# Fitting a nanobody to the bacterial toxin RelE

This site on the addiction module toxin RelE poses a mixed chemical problem: aromatic and aliphatic side chains lie close to acids and lysines. A binder has to deal with both, and stripping water from a charge is costly unless a partner takes its place.

RelE sequence: MRVFLNKSFRRFARKEKISHAKLLEVVGDASRGIIDADLGGGVLKQRIARPGEGKSGGYRAIIFFRRHERTFFIYGYAKKDLDNITEEEQSDFRKLAGHVLGLSDETLVKLLEKKDLFEITKSKNGEQDDKQKKSPK

Starting nanobody (VHH): EVQLVESGGGLVQTGDSLRLSCAASGSTSGIFYEAWFRQAPGKQRELVARVILDLYTEYADFAKVRFTISRDTAKQTVYLQMSSLRPEDTAVYYCAVRLIGHSYWGQGTQVTVSS

Computed backbone of the complex, before any changes:
Amino acid sequence: MRVFLNKSFRRFARKEKISHAKLLEVVGDASRGIIDADLGGGVLKQRIARPGEGKSGGYRAIIFFRRHERTFFIYGYAKKDLDNITEEEQSDFRKLAGHVLGLSDETLVKLLEKKDLFEITKSKNGEQDDKQKKSPK
Amino acid sequence: EVQLVESGGGLVQTGDSLRLSCAASGSTSGIFYEAWFRQAPGKQRELVARVILDLYTEYADFAKVRFTISRDTAKQTVYLQMSSLRPEDTAVYYCAVRLIGHSYWGQGTQVTVSS
Repeated sequence: MRVFLNKSFRRFARKEKISHAKLLEVVGDASRGIIDADLGGGVLKQRIARPGEGKSGGYRAIIFFRRHERTFFIYGYAKKDLDNITEEEQSDFRKLAGHVLGLSDETLVKLLEKKDLFEITKSKNGEQDDKQKKSPK
Repeated sequence: EVQLVESGGGLVQTGDSLRLSCAASGSTSGIFYEAWFRQAPGKQRELVARVILDLYTEYADFAKVRFTISRDTAKQTVYLQMSSLRPEDTAVYYCAVRLIGHSYWGQGTQVTVSS
């Protein structure tokens, strides 16, 4: 499973201090069929728990998910700031997901090089711990 | 609140090129898309081009070959490069920024293409 952030979500996650480990936990849940809302077309709305607040009081992530292959974190928000995503917005997310989930590996390399996408992976602690958190899975 | 100011419109001849600019001011956190729309006299406003979440660019069919949307994030500015202009491109061009749940619009810039 490869996991990516776009610029918008990466900025949100850094501002809200959401760890890469928490994001990987969300992907793990989705891979096990724990889905908070399925918006169709590979678009999921998943809750992100904050320490001390639980899932119901924290954040929401729009992700583009293809099981066993790739996940893209695309848009994040706090529940208090937005109640619902409109049908028009959901339709636009499905259109984007159709494009993004179908990207070739060659295009993904170019987007990573341009810093339009960011790949995350599990950190290796206790051995050659690296300040860069991206590596192939 | 976001304020949008378009510039670069004017009167040009068939076959000319023109670059429109849209400068954004105010808080622009959480942009869903940045877009150009146009409205010709007596017609409904229509999408020209938009960039969704920094990853996907959508063009109207009439724009796919001749127009390019781009951005300068450091300047908070969105551009529309228009090439091979035709009289049917005559319209008021509007910049739009969409946040989830909110839209902001500029006042528009006139583009007139003479034959």

Every structure and binding outcome here is a computer prediction, with nothing measured. Residues are numbered sequentially along each chain, without an antibody scheme. All changes are in the nanobody, and each mutant is built on and compared with the working design, meaning the best so far.

## The three loops against RelE's helices and strand

The first mutant changes glycine 30 to leucine, tyrosine 56 to glycine and glycine 101 to lysine, and is predicted to bind more weakly. Leu30 in CDR1 settles against RelE's Tyr75, and Lys101 in CDR3 pairs with its Glu89. In CDR2, however, Gly56 gives up the target's Lys95, Leu96 and His99, while Arg50 and Glu58 lose their salt bridges. Those losses may outweigh the gains.

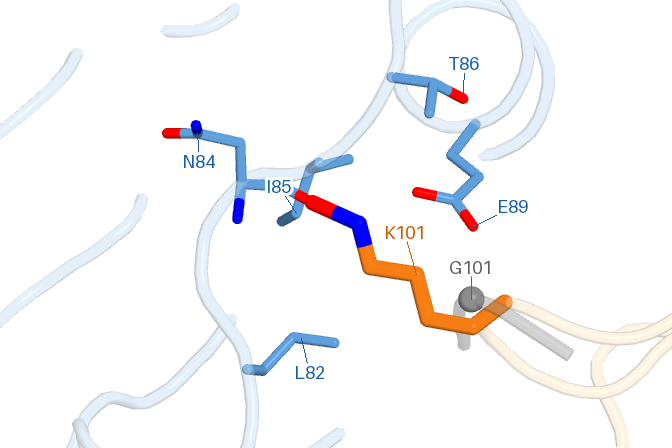
Glycine 101 to lysine near RelE's Leu82, Asn84 and Glu89, with the old residue gray, the new orange and the target blue. The close-ups each come from a single predicted structure, whose polar contacts are dashed; the description keeps to bonds found in a majority of the models.

With phenylalanine 32 to histidine, aspartate 54 to alanine and tyrosine 56 to histidine, the modelled interaction gets much weaker. His32 keeps RelE's Phe93 but leaves its Glu89 and Asp92, and His56 no longer reaches its Lys95. The nanobody's Asp54 had little contact to lose, so reduced packing by the smaller, more polar rings is a plausible cause.

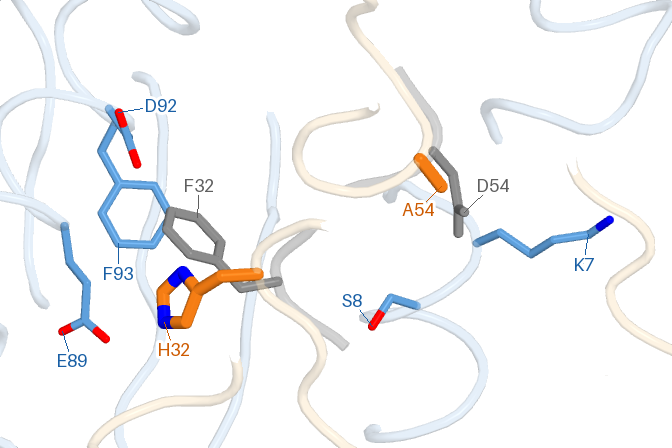
Phenylalanine 32 to histidine and aspartate 54 to alanine, with RelE's Lys7, Glu89, Asp92 and Phe93.

Combining glycine 30 to asparagine, tyrosine 56 to glycine and histidine 102 to glycine is predicted to diminish binding greatly. The nanobody cannot be placed reliably, so its new contacts are unknown. Of the three original residues, only Tyr56 makes substantial contact with RelE, which makes its removal a suspect.

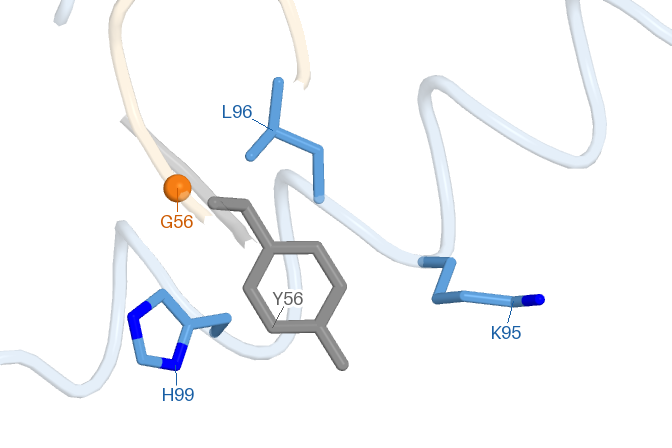
Tyrosine 56 to glycine, overlaid on the earlier pose beside RelE's Lys95, Leu96 and His99.

A mutant carrying glycine 30 to phenylalanine, leucine 53 to tyrosine and glycine 101 to arginine comes out behind in the prediction. Each adds something: Phe30 meets RelE's Ile74, Tyr75 and Phe93, Tyr53 hydrogen-bonds to its Asn6, and Arg101 pairs with its Glu89. But the nanobody shifts, separating Arg50 from the target's Asp92 and Tyr56 from its Leu96. The added bulk may disturb the overall fit.

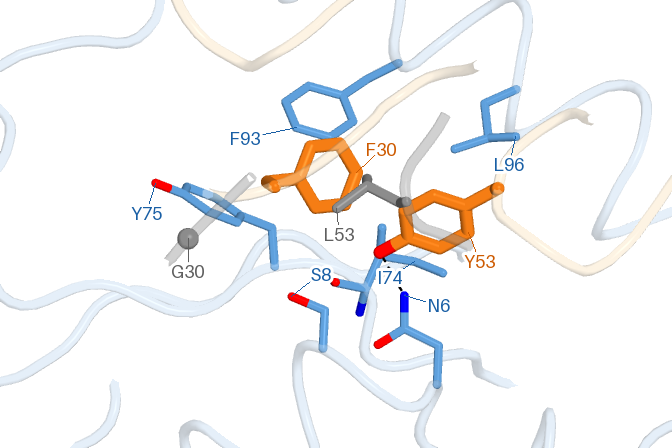
Leucine 53 to tyrosine and glycine 30 to phenylalanine, with RelE's Asn6, Ile74, Tyr75 and Phe93.

Changing phenylalanine 32 to leucine, isoleucine 52 to leucine and isoleucine 100 to leucine is predicted to stabilize the complex. Leu32 retains RelE's Glu89 and Phe93, while Leu52 takes over contact with its Asp92. Leu100 keeps the isoleucine's partners, and Leu55 gains the target's Val100. This suggests a better fit from similarly nonpolar side chains, though no single change can be credited. All three enter the working design.

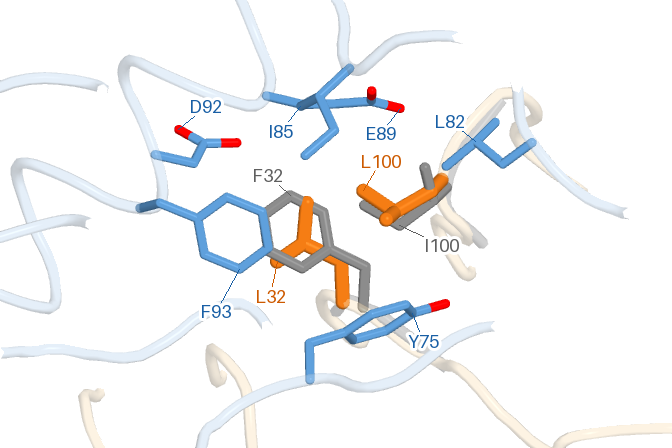
Isoleucine 100 to leucine and phenylalanine 32 to leucine, with RelE's Tyr75, Leu82, Glu89 and Phe93.

## CDR2 and its hydrophobic neighbors

Leucine 55 to phenylalanine, made alone, is predicted to destabilize the complex severely. The ring keeps RelE's Val100 and Leu117 and adds its Asn6, Leu111 and Asp116. Yet backbone hydrogen bonds to the target's His99 and Tyr75 disappear, as does the salt bridge to its Asp92. Accommodating the ring apparently costs more than the extra packing returns.

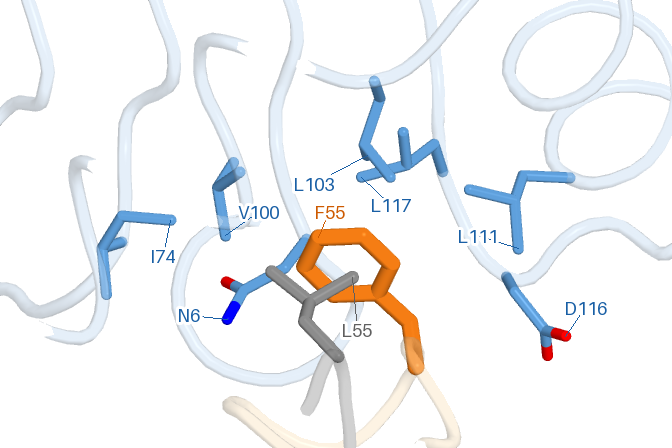
Leucine 55 to phenylalanine among RelE's Asn6, Val100, Leu111 and Leu117.

With tyrosine 56 to leucine and leucine 99 to lysine, the nanobody is predicted to bind more tightly. Leu56 covers RelE's Lys95, Leu96 and His99 just as tyrosine did, so a ring seems unnecessary. Lys99 in CDR3 only brushes the target. The contacts leave the gain unexplained, and both changes carry forward.

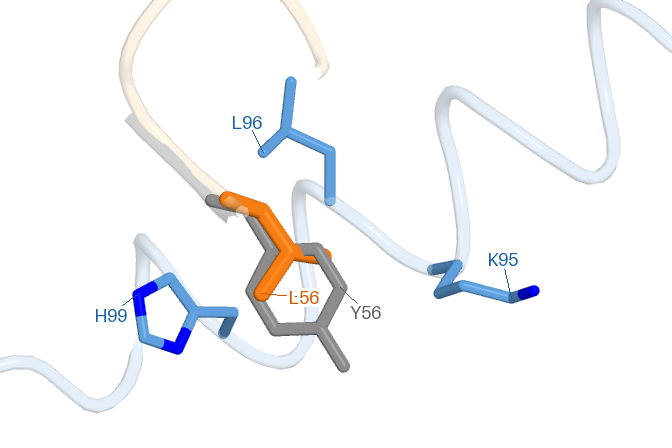
Tyrosine 56 to leucine beside RelE's Lys95, Leu96 and His99.

## Along the charged helix

Glycine 30 to aspartate, arginine 50 to glutamate and glycine 101 to valine together make the modelled interaction far weaker. No dependable binding arrangement emerges. In the working design, Arg50 pairs with RelE's Asp92, so reversing its charge probably creates repulsion. Both glycines also make backbone hydrogen bonds, to the target's Tyr75 and Glu89, which side chains could disturb.

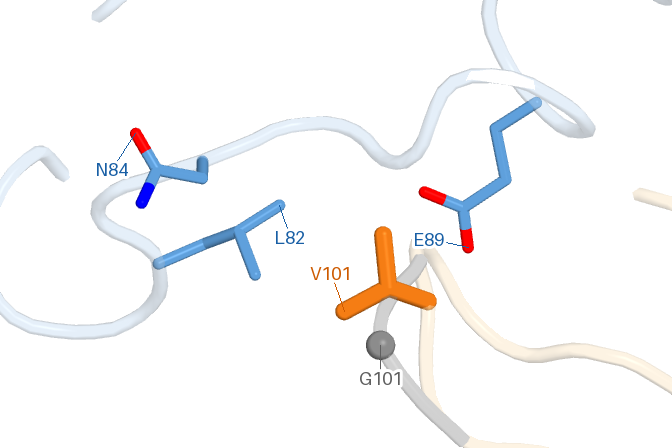
Glycine 101 to valine, superimposed on the earlier pose near RelE's Leu82, Asn84 and Glu89.

The mutant with leucine 56 to valine and glutamate 58 to aspartate falls far behind in the prediction. Each side chain keeps its character but loses a carbon, and both lose RelE's Lys95. Val56 still meets the target's Leu96 and His99, whereas Asp58 forfeits its salt bridge and has no lasting partner. Reach appears to matter here.

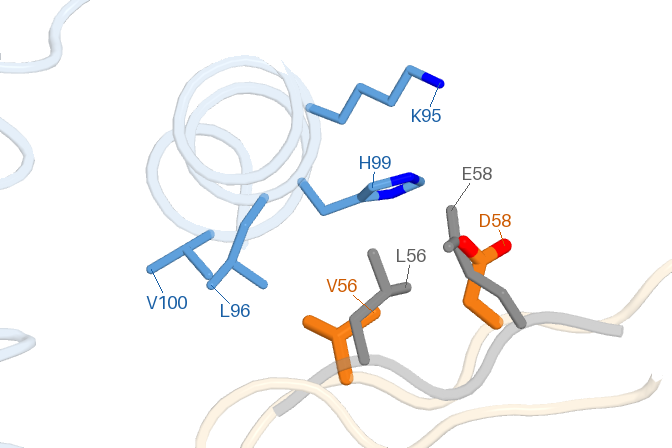
Leucine 56 to valine and glutamate 58 to aspartate, with RelE's Lys95, Leu96 and His99.

Pairing tyrosine 33 to lysine with arginine 98 to glycine is predicted to diminish binding. Lys33 in CDR1 turns a marginal contact into salt bridges with RelE's Glu88 and Asp92. Gly98 in CDR3 surrenders both packing and a salt bridge with the target's Glu89, and the new charge pairs seemingly fail to compensate.

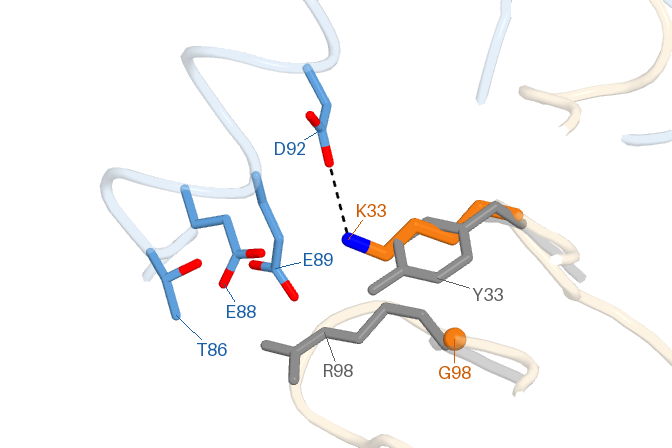
Tyrosine 33 to lysine and arginine 98 to glycine, facing RelE's Glu88, Glu89 and Asp92.

After glycine 30 to lysine, leucine 52 to proline and arginine 98 to glutamate, the nanobody is predicted to bind much more weakly. Its position on RelE becomes uncertain. Judging from the working design, Glu98 would face the like charge of the target's Glu89, and proline could distort CDR2 beside its Asp92.

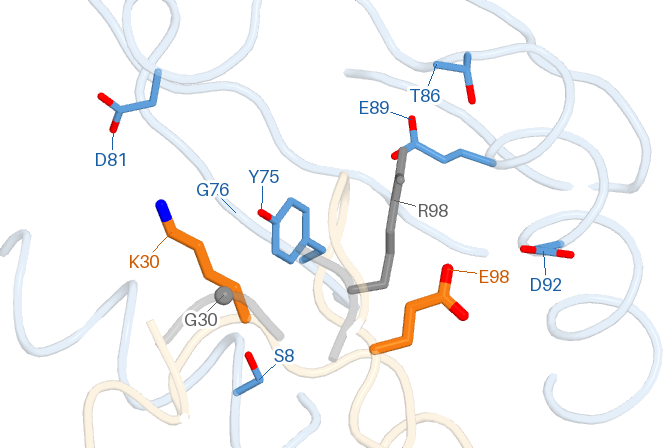
Glycine 30 to lysine and arginine 98 to glutamate, with RelE's Tyr75, Glu89 and Asp92.

Leucine 56 to serine, on its own, leaves the modelled interaction much weaker. Serine merely grazes RelE's Leu96 and misses its Lys95 and His99, while the nanobody's Leu52 and Leu55 also lose contacts. This mutant isolates position 56, and suggests that a sizable nonpolar group there helps seat the whole loop.

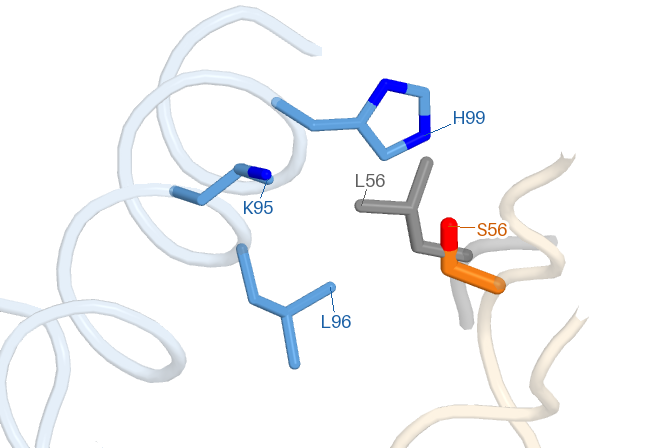
Leucine 56 to serine opposite RelE's Lys95, Leu96 and His99.

Arginine 98 to leucine with leucine 100 to asparagine is predicted to destabilize the complex greatly. Leu98 still rests against RelE's Glu89 but cannot form the salt bridge. Leu100 had nestled among the target's Tyr75, Tyr77, Leu82, Ile85, Glu89 and Phe93, a largely hydrophobic patch that polar Asn100 hardly engages. Either loss could dominate.

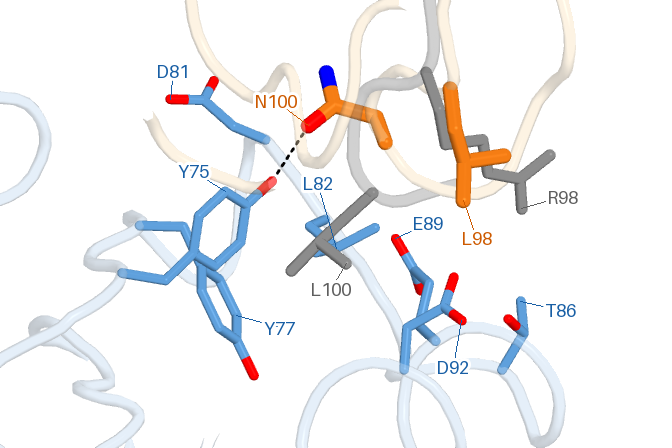
Leucine 100 to asparagine and arginine 98 to leucine, with RelE's Tyr75, Tyr77, Leu82 and Glu89.

Changing glutamate 58 to tyrosine and glycine 101 to asparagine puts the mutant far behind in the prediction. Asn101 adds hydrogen bonds to RelE's Glu89 and the backbone of its Asn84, but Tyr58 makes no sustained contact. Losing the salt bridge to the target's Lys95 is a likely contributor, as it was with aspartate at this position.

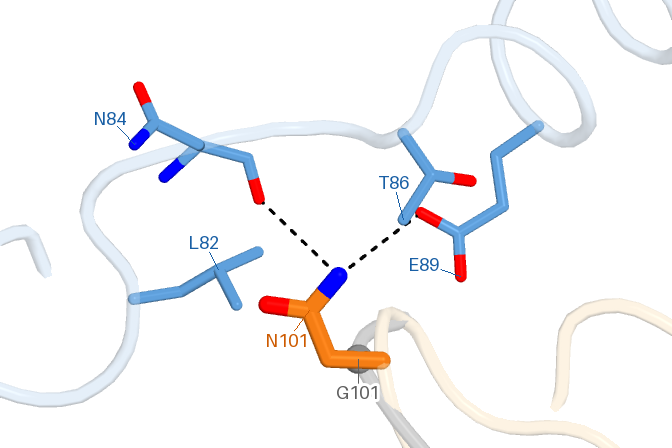
Glycine 101 to asparagine near RelE's Leu82, Asn84 and Glu89.

## CDR1 and CDR2 beside RelE's N-terminal region

With leucine 53 to glycine alone, the modelled interaction gets stronger. The leucine's contact with RelE's Leu96 goes, but Leu52 picks it up. Gly53 makes a backbone hydrogen bond to the target's Asn6, and Asp54 gains hydrogen bonds to that residue and the backbone of RelE's Ser8. Removing the side chain probably lets the loop settle closer. Gly53 joins the working design.

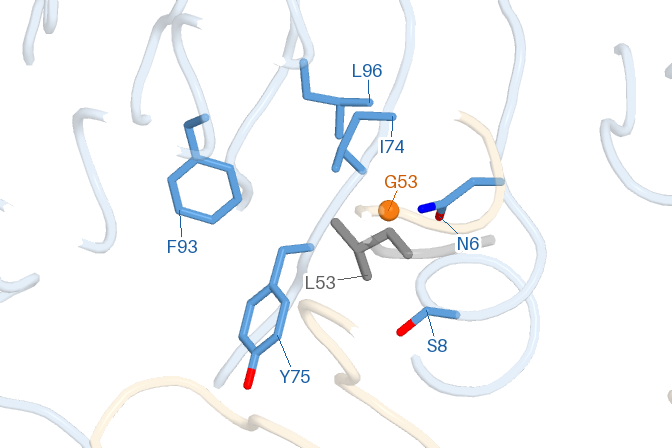
Leucine 53 to glycine, with RelE's Asn6, Ser8, Ile74 and Leu96.

Isoleucine 31 to tyrosine leaves predicted binding about the same. This CDR1 position loses its backbone hydrogen bond to RelE's Ser8, while the nanobody's Asp54 gains a bond to that serine, perhaps an even trade. The working design keeps isoleucine.

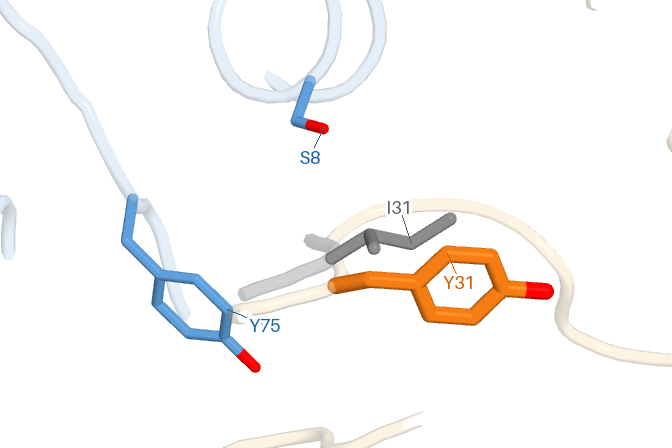
Isoleucine 31 to tyrosine beside RelE's Ser8 and Tyr75.

Together, glycine 30 to tyrosine, leucine 52 to phenylalanine and glycine 53 to arginine are predicted to diminish binding sharply. Tyr30 adds packing with RelE's Tyr75 and Tyr77 and a hydrogen bond to its Asp81. However, Phe52 loses the target's Asp92, and the hydrogen bonds that came with Gly53 vanish. Bulk may be holding CDR2 away from the surface.

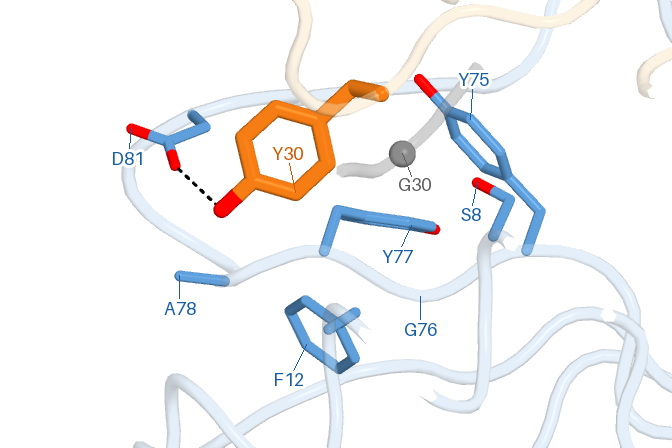
Glycine 30 to tyrosine near RelE's Tyr75, Tyr77 and Asp81.

## The interface as a whole

The best design is the mutant that introduced Gly53, which also carries Leu32, Leu52, Leu56, Lys99 and Leu100. It is predicted to bind far more tightly than the starting nanobody.

Final sequence: EVQLVESGGGLVQTGDSLRLSCAASGSTSGILYEAWFRQAPGKQRELVARVLGDLLTEYADFAKVRFTISRDTAKQTVYLQMSSLRPEDTAVYYCAVRKLGHSYWGQGTQVTVSS

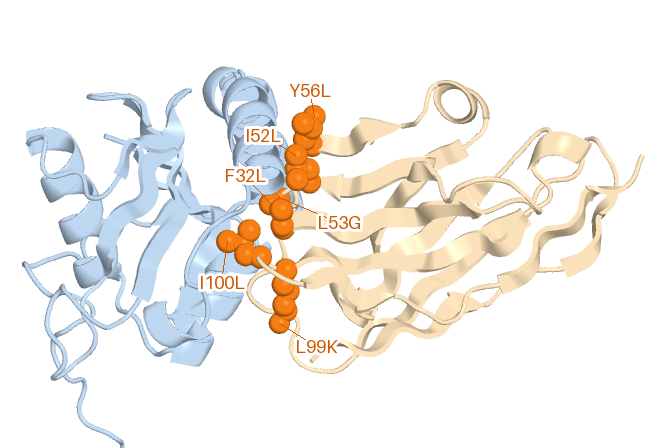
The final complex, with RelE pale blue, the nanobody pale orange and side chains that differ from the start as orange spheres.

The predictions favor leucine-sized hydrophobic side chains at nanobody positions 32, 52, 55, 56 and 100. Positions 55 and 56 have the clearest evidence, from single changes. Around this core, they favor three long charged side chains: Arg50 for RelE's Asp92, Glu58 for its Lys95 and Arg98 for its Glu89, although these were only changed in combinations.

They also favor glycine at nanobody position 53, with Asp54 hydrogen-bonding to RelE's N-terminal region. The nanobody's Gly30 and Gly101 make backbone hydrogen bonds too, and every mutant replacing either fares worse, always alongside other changes. On this evidence, avoid an aromatic ring at 55, a short or polar side chain at 56, bulk at the three glycines, and any shortening, removal or reversal of the paired charges.